The target is a bacterial response regulatory domain-containing protein: MDAVVFTKSRQEYGMLSGILADESPGMRVSQGSMDGHYHLEHKYDIVVVGVDGAQGMELVCAYRERFGDALVIWITDDPYFAGVAIRTHIFDFIVRPLAESRFRETVRKLMAGKTDSWQRMPACWRGMEIDCL

The starting binder is a nanobody (VHH): QVQLVESGGGLVQAGGTLKLSCAASGSIASLVLVAWYRQAPGKQRELVASISRSGYTHYADSVKGRFTISKDNAENTLYLRMNSLKPEDTAVYYCKALRVTYRELLSYWGQGTQVTVSS

Modelled complex:
């Protein structure tokens, strides 16, 4: 099982990759390139997008388009992307600030084969105006 | 390669309306995302609106309710209808397209069209 992590912070990469490795024995974790040349040849089982703003949204949309069965975890500073998260059927959507325990919970649910954790919340959560499924 | 050409910019009074067009040299039906960005002097380029391949739209909070993004797959054209324009909407507006291949994510940008909103 392999994962890729996209983040601008070396500290955040260390934390996210460490949690992935701790919770998933034998997981290979790679750091995604941030130079705007995203390589889509390799299928990752888990994609962590810790990139704020439109760049993060674009990457999520691209991976879900290319790999419809990839498990995407999206960490962003912008709660208004929740509608995109719902429409792209990602595994979990986390608005910053990010707590280690929150990410660890997500990884544990993912490794247990649980349904997407955020899909238990209505599409209207946090007062956002998005369609409820 | 996709070439993008914006048009429809200009000078308009506050409260006015403009419609921007972005003509693509190739099919936009297969693109994962097409979008409008803008860049005001001294500011970073920011997302204004996007529309996915399936037609799902997303708007920046600052333009929601005033701007409408649309596309015409048959004419390979992306549109931005801008109502209730404000001086802070003054910027160069850029069209962007995202193509997903089996190997990579490719980005294409237009050259931009100037929108100026006077008070």
């Amino acid at each position: 099982m392999d994962a890729v992590v996209f983040t601008k912070s070396r500290q955040e990469y260390g934390m996210l990759s460490g949690i992935l490795a701790d919770e998933s024995p034998g997981m290979r974790v790679s750091q995604g390139s941030m130079d705007g040349h995203y390589h889509l040849e390799h299928k990752y089982d888990i994609v962590v997008v810790g990139v704020d703003g439109a760049q993060g949204m674009e990457l999520v949309c691209a991976y879900r388009e290319r790999f419809g069965d990839a498990l995407v975890i999206w960490i962003t500073d912008d709660p208004y992307f929740a509608g995109v998260a719902i429409r792209t059927h990602i595994f979990d959507f986390i608005v910053r600030p990010l707590a280690e325990s929150r990410f660890r919970e997500t990884v544990r649910k993912l490794m247990a084969g649980k349904t997407d954790s955020w899909q238990r919340m209505p599409a209207c959560w946090r007062g956002m105006e998005i369609d409820c499924l | 390669q996709v070439q993008l050409v914006e048009s429809g910019g200009g000078l308009v009074q506050a409260g006015g309306t403009l419609k921007l067009s972005c003509a693509a040299s190739g099919s936009i039906a297969s693109l994962v995302l097409v979008a409008w960005y803008r860049q005001a002097p001294g500011k970073q380029r920011e997302l204004v609106a996007s529309i996915s391949r399936s037609g799902y739209t997303h708007y920046a909070d600052s333009v929601k309710g005033r701007f409408t993004i649309s596309k015409d797959n048959a004419e390979n054209t992306l549109y931005l209808r801008m109502n209730s324009l404000k001086p802070e909407d003054t910027a160069v507006y850029y069209c962007k397209a995202l193509r997903v291949t089996y190997r990579e994510l490719l980005s294409y940008w237009g050259q931009g069209t100037q929108v100026t909103v006077s008070s």

The site is largely helical. One stretch of the target supplies Ala54, Met57, Cys61 and Ala62, along with the charged Glu58, Glu65 and Arg66. Another supplies a hydrophobic patch of Tyr80, Phe81 and Val84, bordered by Arg87 and Thr88. A loop from His37 to Glu41 completes the surface. Numbering runs sequentially along each chain, without an antibody numbering scheme.

At the start, the binder's CDR2 covers the hydrophobic patch and its CDR3 runs along the loop, while its Lys96 and Arg53 form salt bridges with the target's Glu58 and Glu65. All structures and changes in binding here are computed, not measured. Each variant is made from the baseline, the best design up to that point, and compared with it.

## Ser50 to Met, His58 to Phe, Thr101 to Val

With these three edits, predicted binding suffers badly. The binder's Ser50 only grazes the target's Met57, whereas the longer Met50 packs against it. Phe58 keeps the histidine's contacts with the target's Tyr80 and Phe81 but loses Val84, and Val101 makes no steady contact. Elsewhere, the binder's Leu47 leaves Met57 and its Arg103 loses a salt bridge to the target's Glu41. Crowding at position 50 could be responsible, but the edits cannot be separated here.

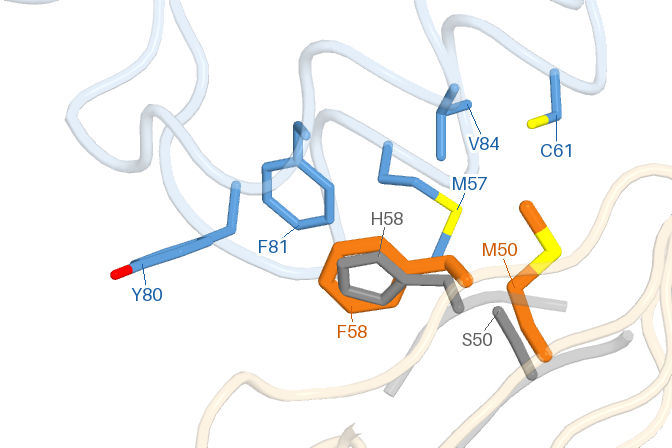
His58 to Phe and Ser50 to Met near the target's Met57, Tyr80, Phe81 and Val84, with old side chains gray, new ones orange and target residues blue. Each close-up shows one of several predicted models, with close polar atoms joined by dashes; the text goes by what most predictions agree on, which may be fewer bonds.

## Leu33 to Ile, Arg53 to His, Thr101 to Val

This combination sharply weakens predicted binding. The model cannot place the variant with confidence, so there are no new contacts to read. In the baseline, Leu33 and Thr101 touch the target only lightly, while Arg53 pairs with its Glu65. Histidine is shorter and mostly uncharged, making it a doubtful substitute, though any of the edits may contribute.

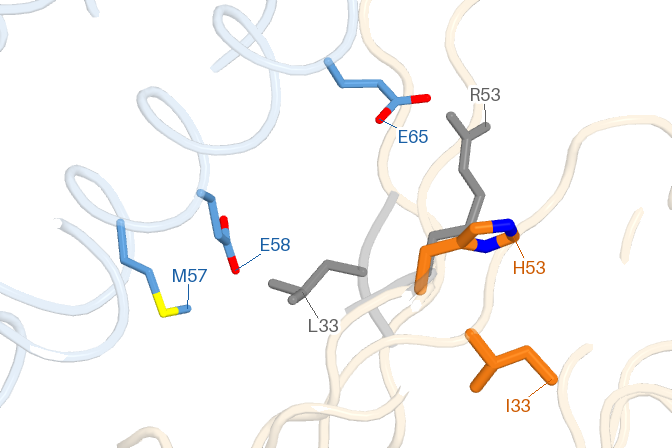
Leu33 to Ile and Arg53 to His, laid onto the earlier design's pose beside the target's Met57, Glu58 and Glu65.

## Tyr56 to Ser

The Ser56 variant is expected to bind worse. The binder's tyrosine lies across the target's Gly83, Val84 and Arg87, and serine keeps only Arg87. A small polar side chain probably covers too little of this partly hydrophobic surface.

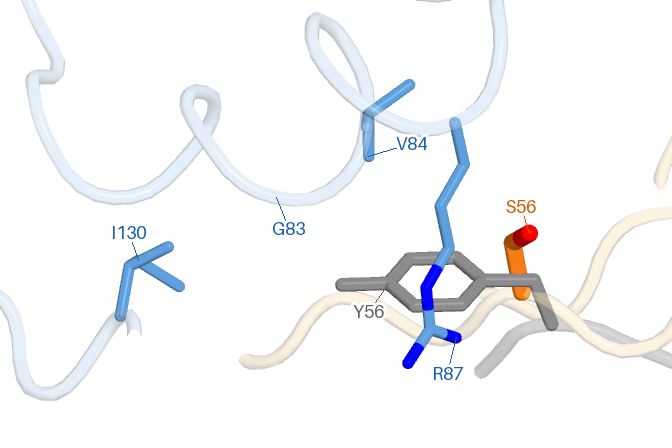
Tyr56 to Ser beside the target's Gly83, Val84 and Arg87.

## Tyr56 to Leu, Val100 to Leu

Per the model, binding falls after these two edits. Leu56 also keeps only the target's Arg87, so hydrophobicity alone does not reproduce the tyrosine's contacts. Leu100 retains the target's Arg66 but trades Ala62 and Glu65 for Leu40. The binder also loses contacts from Val32, Leu47 and Arg103, suggesting that the disturbance spreads beyond the edited positions.

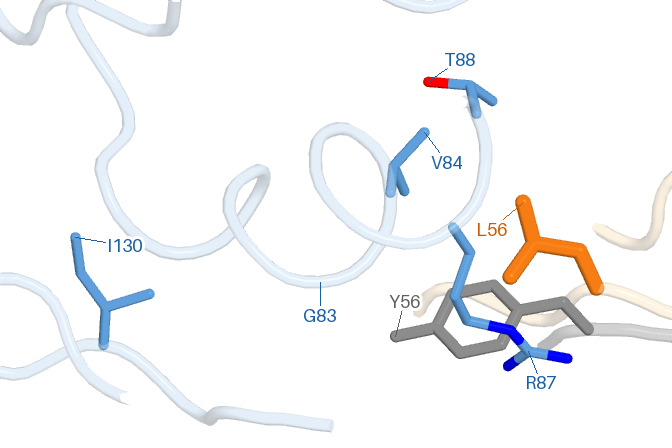
Tyr56 to Leu beside the target's Gly83, Val84, Arg87 and Thr88.

## Tyr56 to Val, His58 to Phe, Arg103 to Gly

With this trio, predicted binding improves. Val56 packs against the target's Arg87 and reaches Thr88, while Phe58 sits on its Phe81 and Val84. Gly103 gives up the arginine's salt bridge to the target's Glu41 and only brushes the loop. Meanwhile, the binder's Leu33 settles against the target's Met57 and Glu58.

A compact valine and a nonpolar ring plausibly suit the hydrophobic patch, though no single edit can take the credit. Phe58 also appeared in the first variant, which suggests that the trouble there came from the accompanying edits. All three edits enter the baseline.

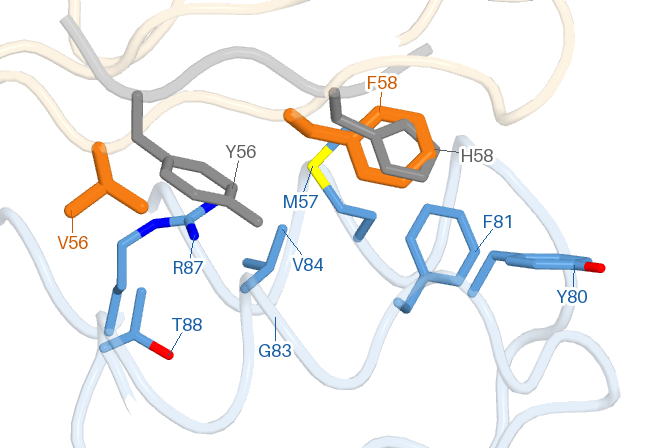
Tyr56 to Val and His58 to Phe against the target's Tyr80, Phe81, Val84, Arg87 and Thr88.

## Lys96 to Arg

This edit has essentially no effect on predicted binding. Arginine preserves the salt bridge to the target's Glu58 and adds some packing against it. Either positive side chain seems to serve, and the baseline keeps lysine.

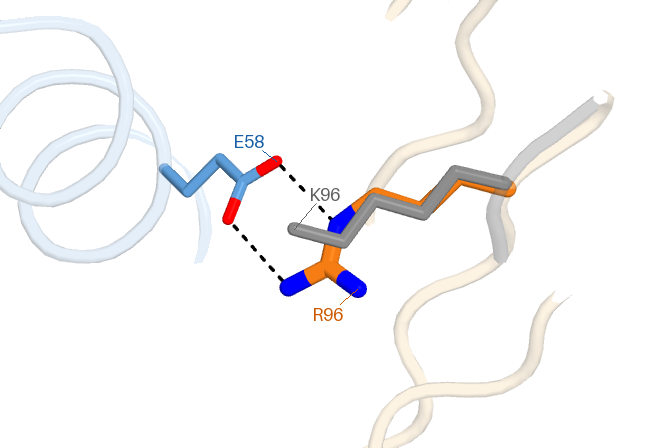
Lys96 to Arg beside the target's Glu58.

## Ser50 to Val, Phe58 to Ile

This variant is predicted to bind far worse, and no reliable pose emerges. Valine adds branched bulk where the binder's serine just reaches the target's Met57. Isoleucine removes the flat ring that lay against the target's Phe81 and Val84. Either could spoil the fit, but without a pose that remains conjecture.

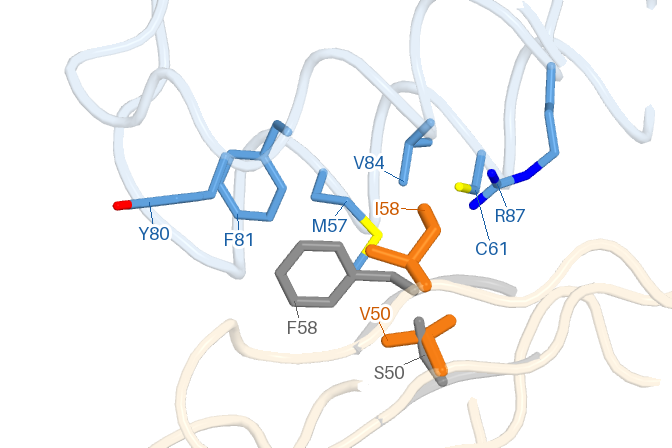
Phe58 to Ile and Ser50 to Val, laid onto the earlier design's pose near the target's Met57, Phe81 and Val84.

## Val32 to Ile, Ser50 to Leu, Ser52 to Gly

Modelled binding drops steeply after these edits, again without a trustworthy pose. In the baseline, Val32 packs against the target's Ala62 and Glu65, and Ser52 hydrogen bonds to Glu65. Glycine has no hydroxyl to make that bond, and position 50 once more carries a larger residue. How much each change costs is unclear.

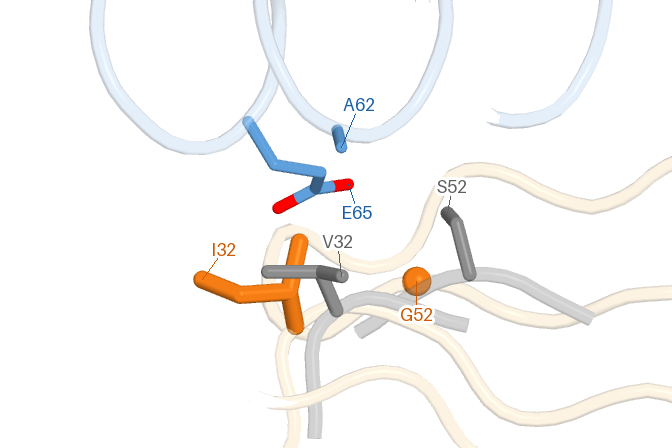
Val32 to Ile and Ser52 to Gly near the target's Ala62 and Glu65.

## Thr57 to Pro, Phe58 to Val, Leu105 to Phe

Here predicted binding suffers heavily, and the model finds no dependable placement. Proline constrains the CDR2 backbone, and valine removes the aromatic ring next to it. Phenylalanine asks for more room where the binder's Leu105 fits against the target's Tyr38 and Ala62. Each is a plausible liability, and none is tested alone.

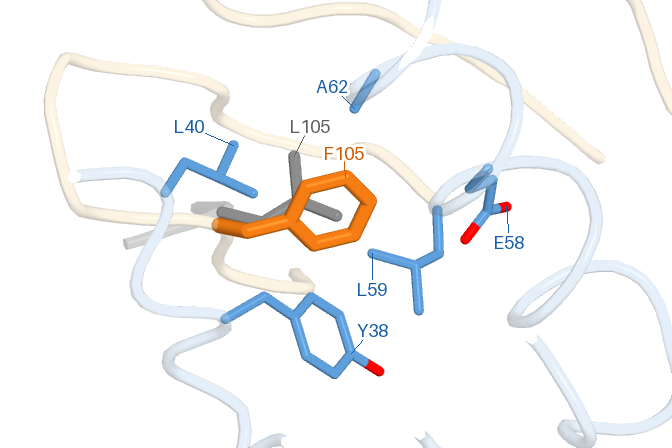
Leu105 to Phe among the target's Tyr38, Leu40, Leu59 and Ala62.

## Leu33 to Phe

This edit weakens predicted binding. Phenylalanine touches the same target residues as leucine, namely Met57, Glu58 and Cys61, and the binder's Phe58 gains a contact with Met57. The contacts do not explain the decline, although the rigid ring may fit less comfortably.

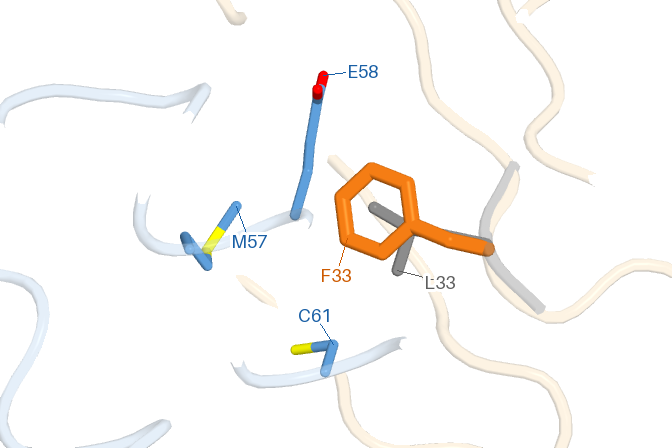
Leu33 to Phe against the target's Met57, Glu58 and Cys61.

## Arg53 to Lys, Thr57 to Glu

This variant is expected to bind better. Lys53 still packs against the target's Glu65 but lacks the arginine's salt bridge and its hydrogen bond to that residue's backbone. The binder's Glu57 brushes the target's Val84, as threonine did, and now also Arg87. A negative charge near that arginine may help, but no salt bridge appears and the contacts leave the gain unexplained. Both edits are carried forward.

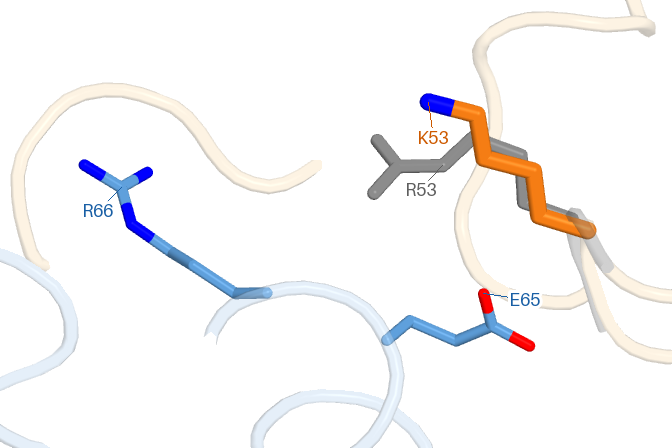
Arg53 to Lys beside the target's Glu65 and Arg66.

## Ser52 to His, Ser54 to Lys

Per the model, these edits lower binding. Both binder serines hydrogen bond to the target's Glu65. His52 instead packs against the target's Cys61 and Thr88, and Lys54 only skims Arg87, a like charge. The binder's Lys53 gains a salt bridge to Glu65, but its Leu33 and Val56 lose packing. The salt bridge apparently does not make up for the lost hydrogen bonds and contacts.

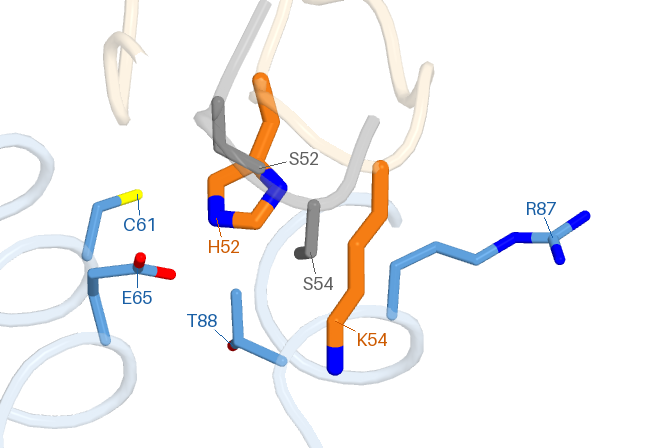
Ser52 to His and Ser54 to Lys near the target's Cys61, Glu65, Arg87 and Thr88.

## Ser107 to Gly

With glycine here, predicted binding improves. Neither residue makes steady contact with the target, so the contacts offer no explanation. Glycine allows backbone angles that serine disfavors, which might help CDR3 settle into place. The edit joins the baseline.

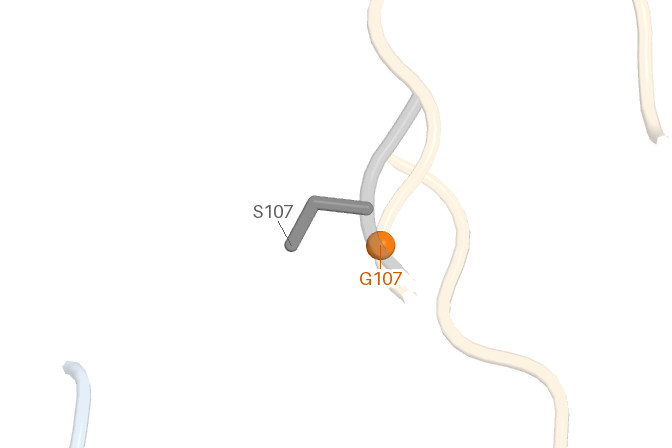
Ser107 to Gly, with no target residue close enough to be drawn.

## Ser50 to Ile

This edit greatly weakens predicted binding. Ile50 packs against the target's Met57, as the binder's Phe58 now does too. However, the binder's Leu33 loses Met57 and its Lys53 comes away from the target's Glu65.

This variant isolates position 50, and it agrees with those that carried Met, Val or Leu there. The likely lesson is that larger hydrophobic side chains at this spot disrupt the packing around them, even when they make a contact of their own.

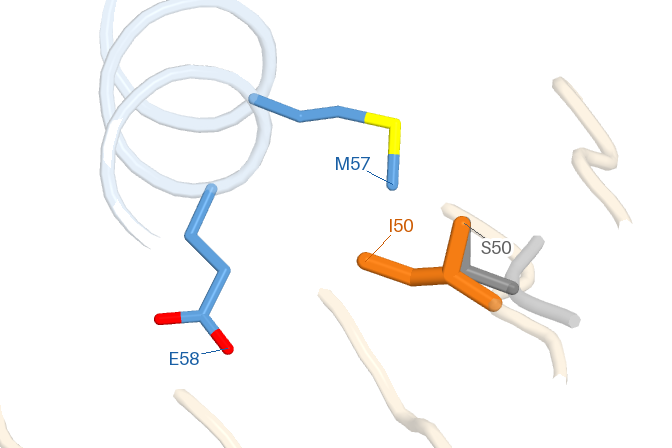
Ser50 to Ile beside the target's Met57 and Glu58.

## Lys53 to Arg, Phe58 to Asn

This variant is predicted to bind much worse. Arg53 recovers its salt bridge and hydrogen bond to the target's Glu65. Phe58, which in this baseline covers the target's Tyr80, Phe81 and Val84, gives way to an asparagine that holds only Val84. Since earlier baselines tolerated Arg53, the lost ring is the likelier cause, consistent with the Ile58 and Val58 variants.

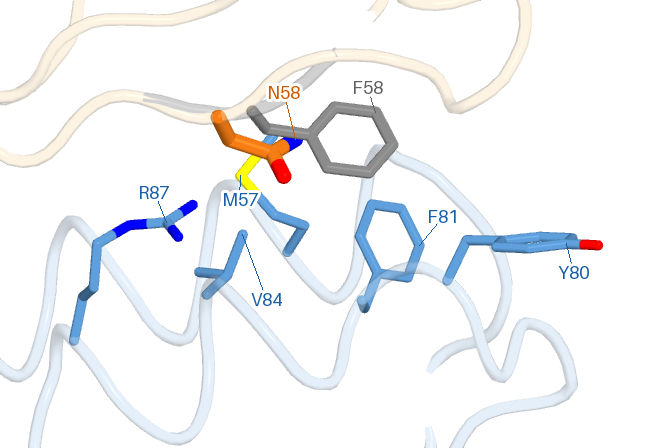
Phe58 to Asn against the target's Tyr80, Phe81 and Val84.

## Ser52 to Leu

Modelled binding falls a long way after this edit. Leucine packs against the target's Cys61 but cannot hydrogen bond to Glu65. The binder's Ser54 also loses its backbone hydrogen bond to Glu65, and its Leu33 loses the target's Met57 and Cys61. As in the His52 variant, a new salt bridge from Lys53 fails to compensate. Together with the Gly52 variant, this suggests that serine is valuable for both its small size and its hydroxyl.

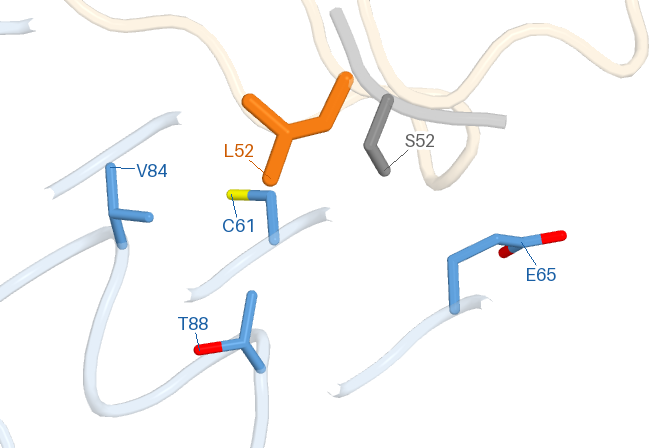
Ser52 to Leu near the target's Cys61, Glu65, Val84 and Thr88.

## What this target wants

The best design carries Arg53 to Lys, Tyr56 to Val, Thr57 to Glu, His58 to Phe, Arg103 to Gly and Ser107 to Gly. It is predicted to bind far better than the start, with a confidently modelled interface.

Its sequence is: QVQLVESGGGLVQAGGTLKLSCAASGSIASLVLVAWYRQAPGKQRELVASISKSGVEFYADSVKGRFTISKDNAENTLYLRMNSLKPEDTAVYYCKALRVTYGELLGYWGQGTQVTVSS

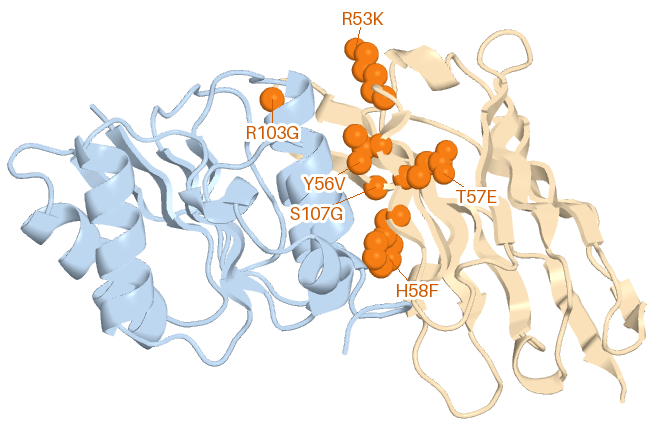
The final complex, with the target pale blue, the binder pale orange and side chains that differ from the start shown as orange spheres.

Over the target's Tyr80, Phe81 and Val84, the predictions favor an aromatic ring at binder position 58. Beside it, Val56 covers the target's Val84, Arg87 and Thr88, though its benefit is seen only alongside other edits. The binder's Leu33 suits the target's Met57, Glu58 and Cys61 better than phenylalanine does.

The target's acidic residues call for different partners. Glu58 takes a hydrogen bond from the binder's Tyr37 and a salt bridge from either Lys or Arg at position 96. At Glu65, the predictions favor small hydrogen bond donors, the binder's Ser52 and Ser54, with a salt bridge from position 53 apparently optional.

Along the target's loop, the binder's Gly103 and Leu105 form backbone hydrogen bonds with Leu40 and Tyr38, and the Leu105 side chain packs among the target's Tyr38, Leu40, Leu59 and Ala62. Glycine is also favored at binder position 107, away from the contact surface.

The predictions argue against hydrophobic bulk at binder position 50, replacing Ser52, putting serine at 56 and removing the ring at 58. An added contact or salt bridge tends to count for little when the packing around it is lost.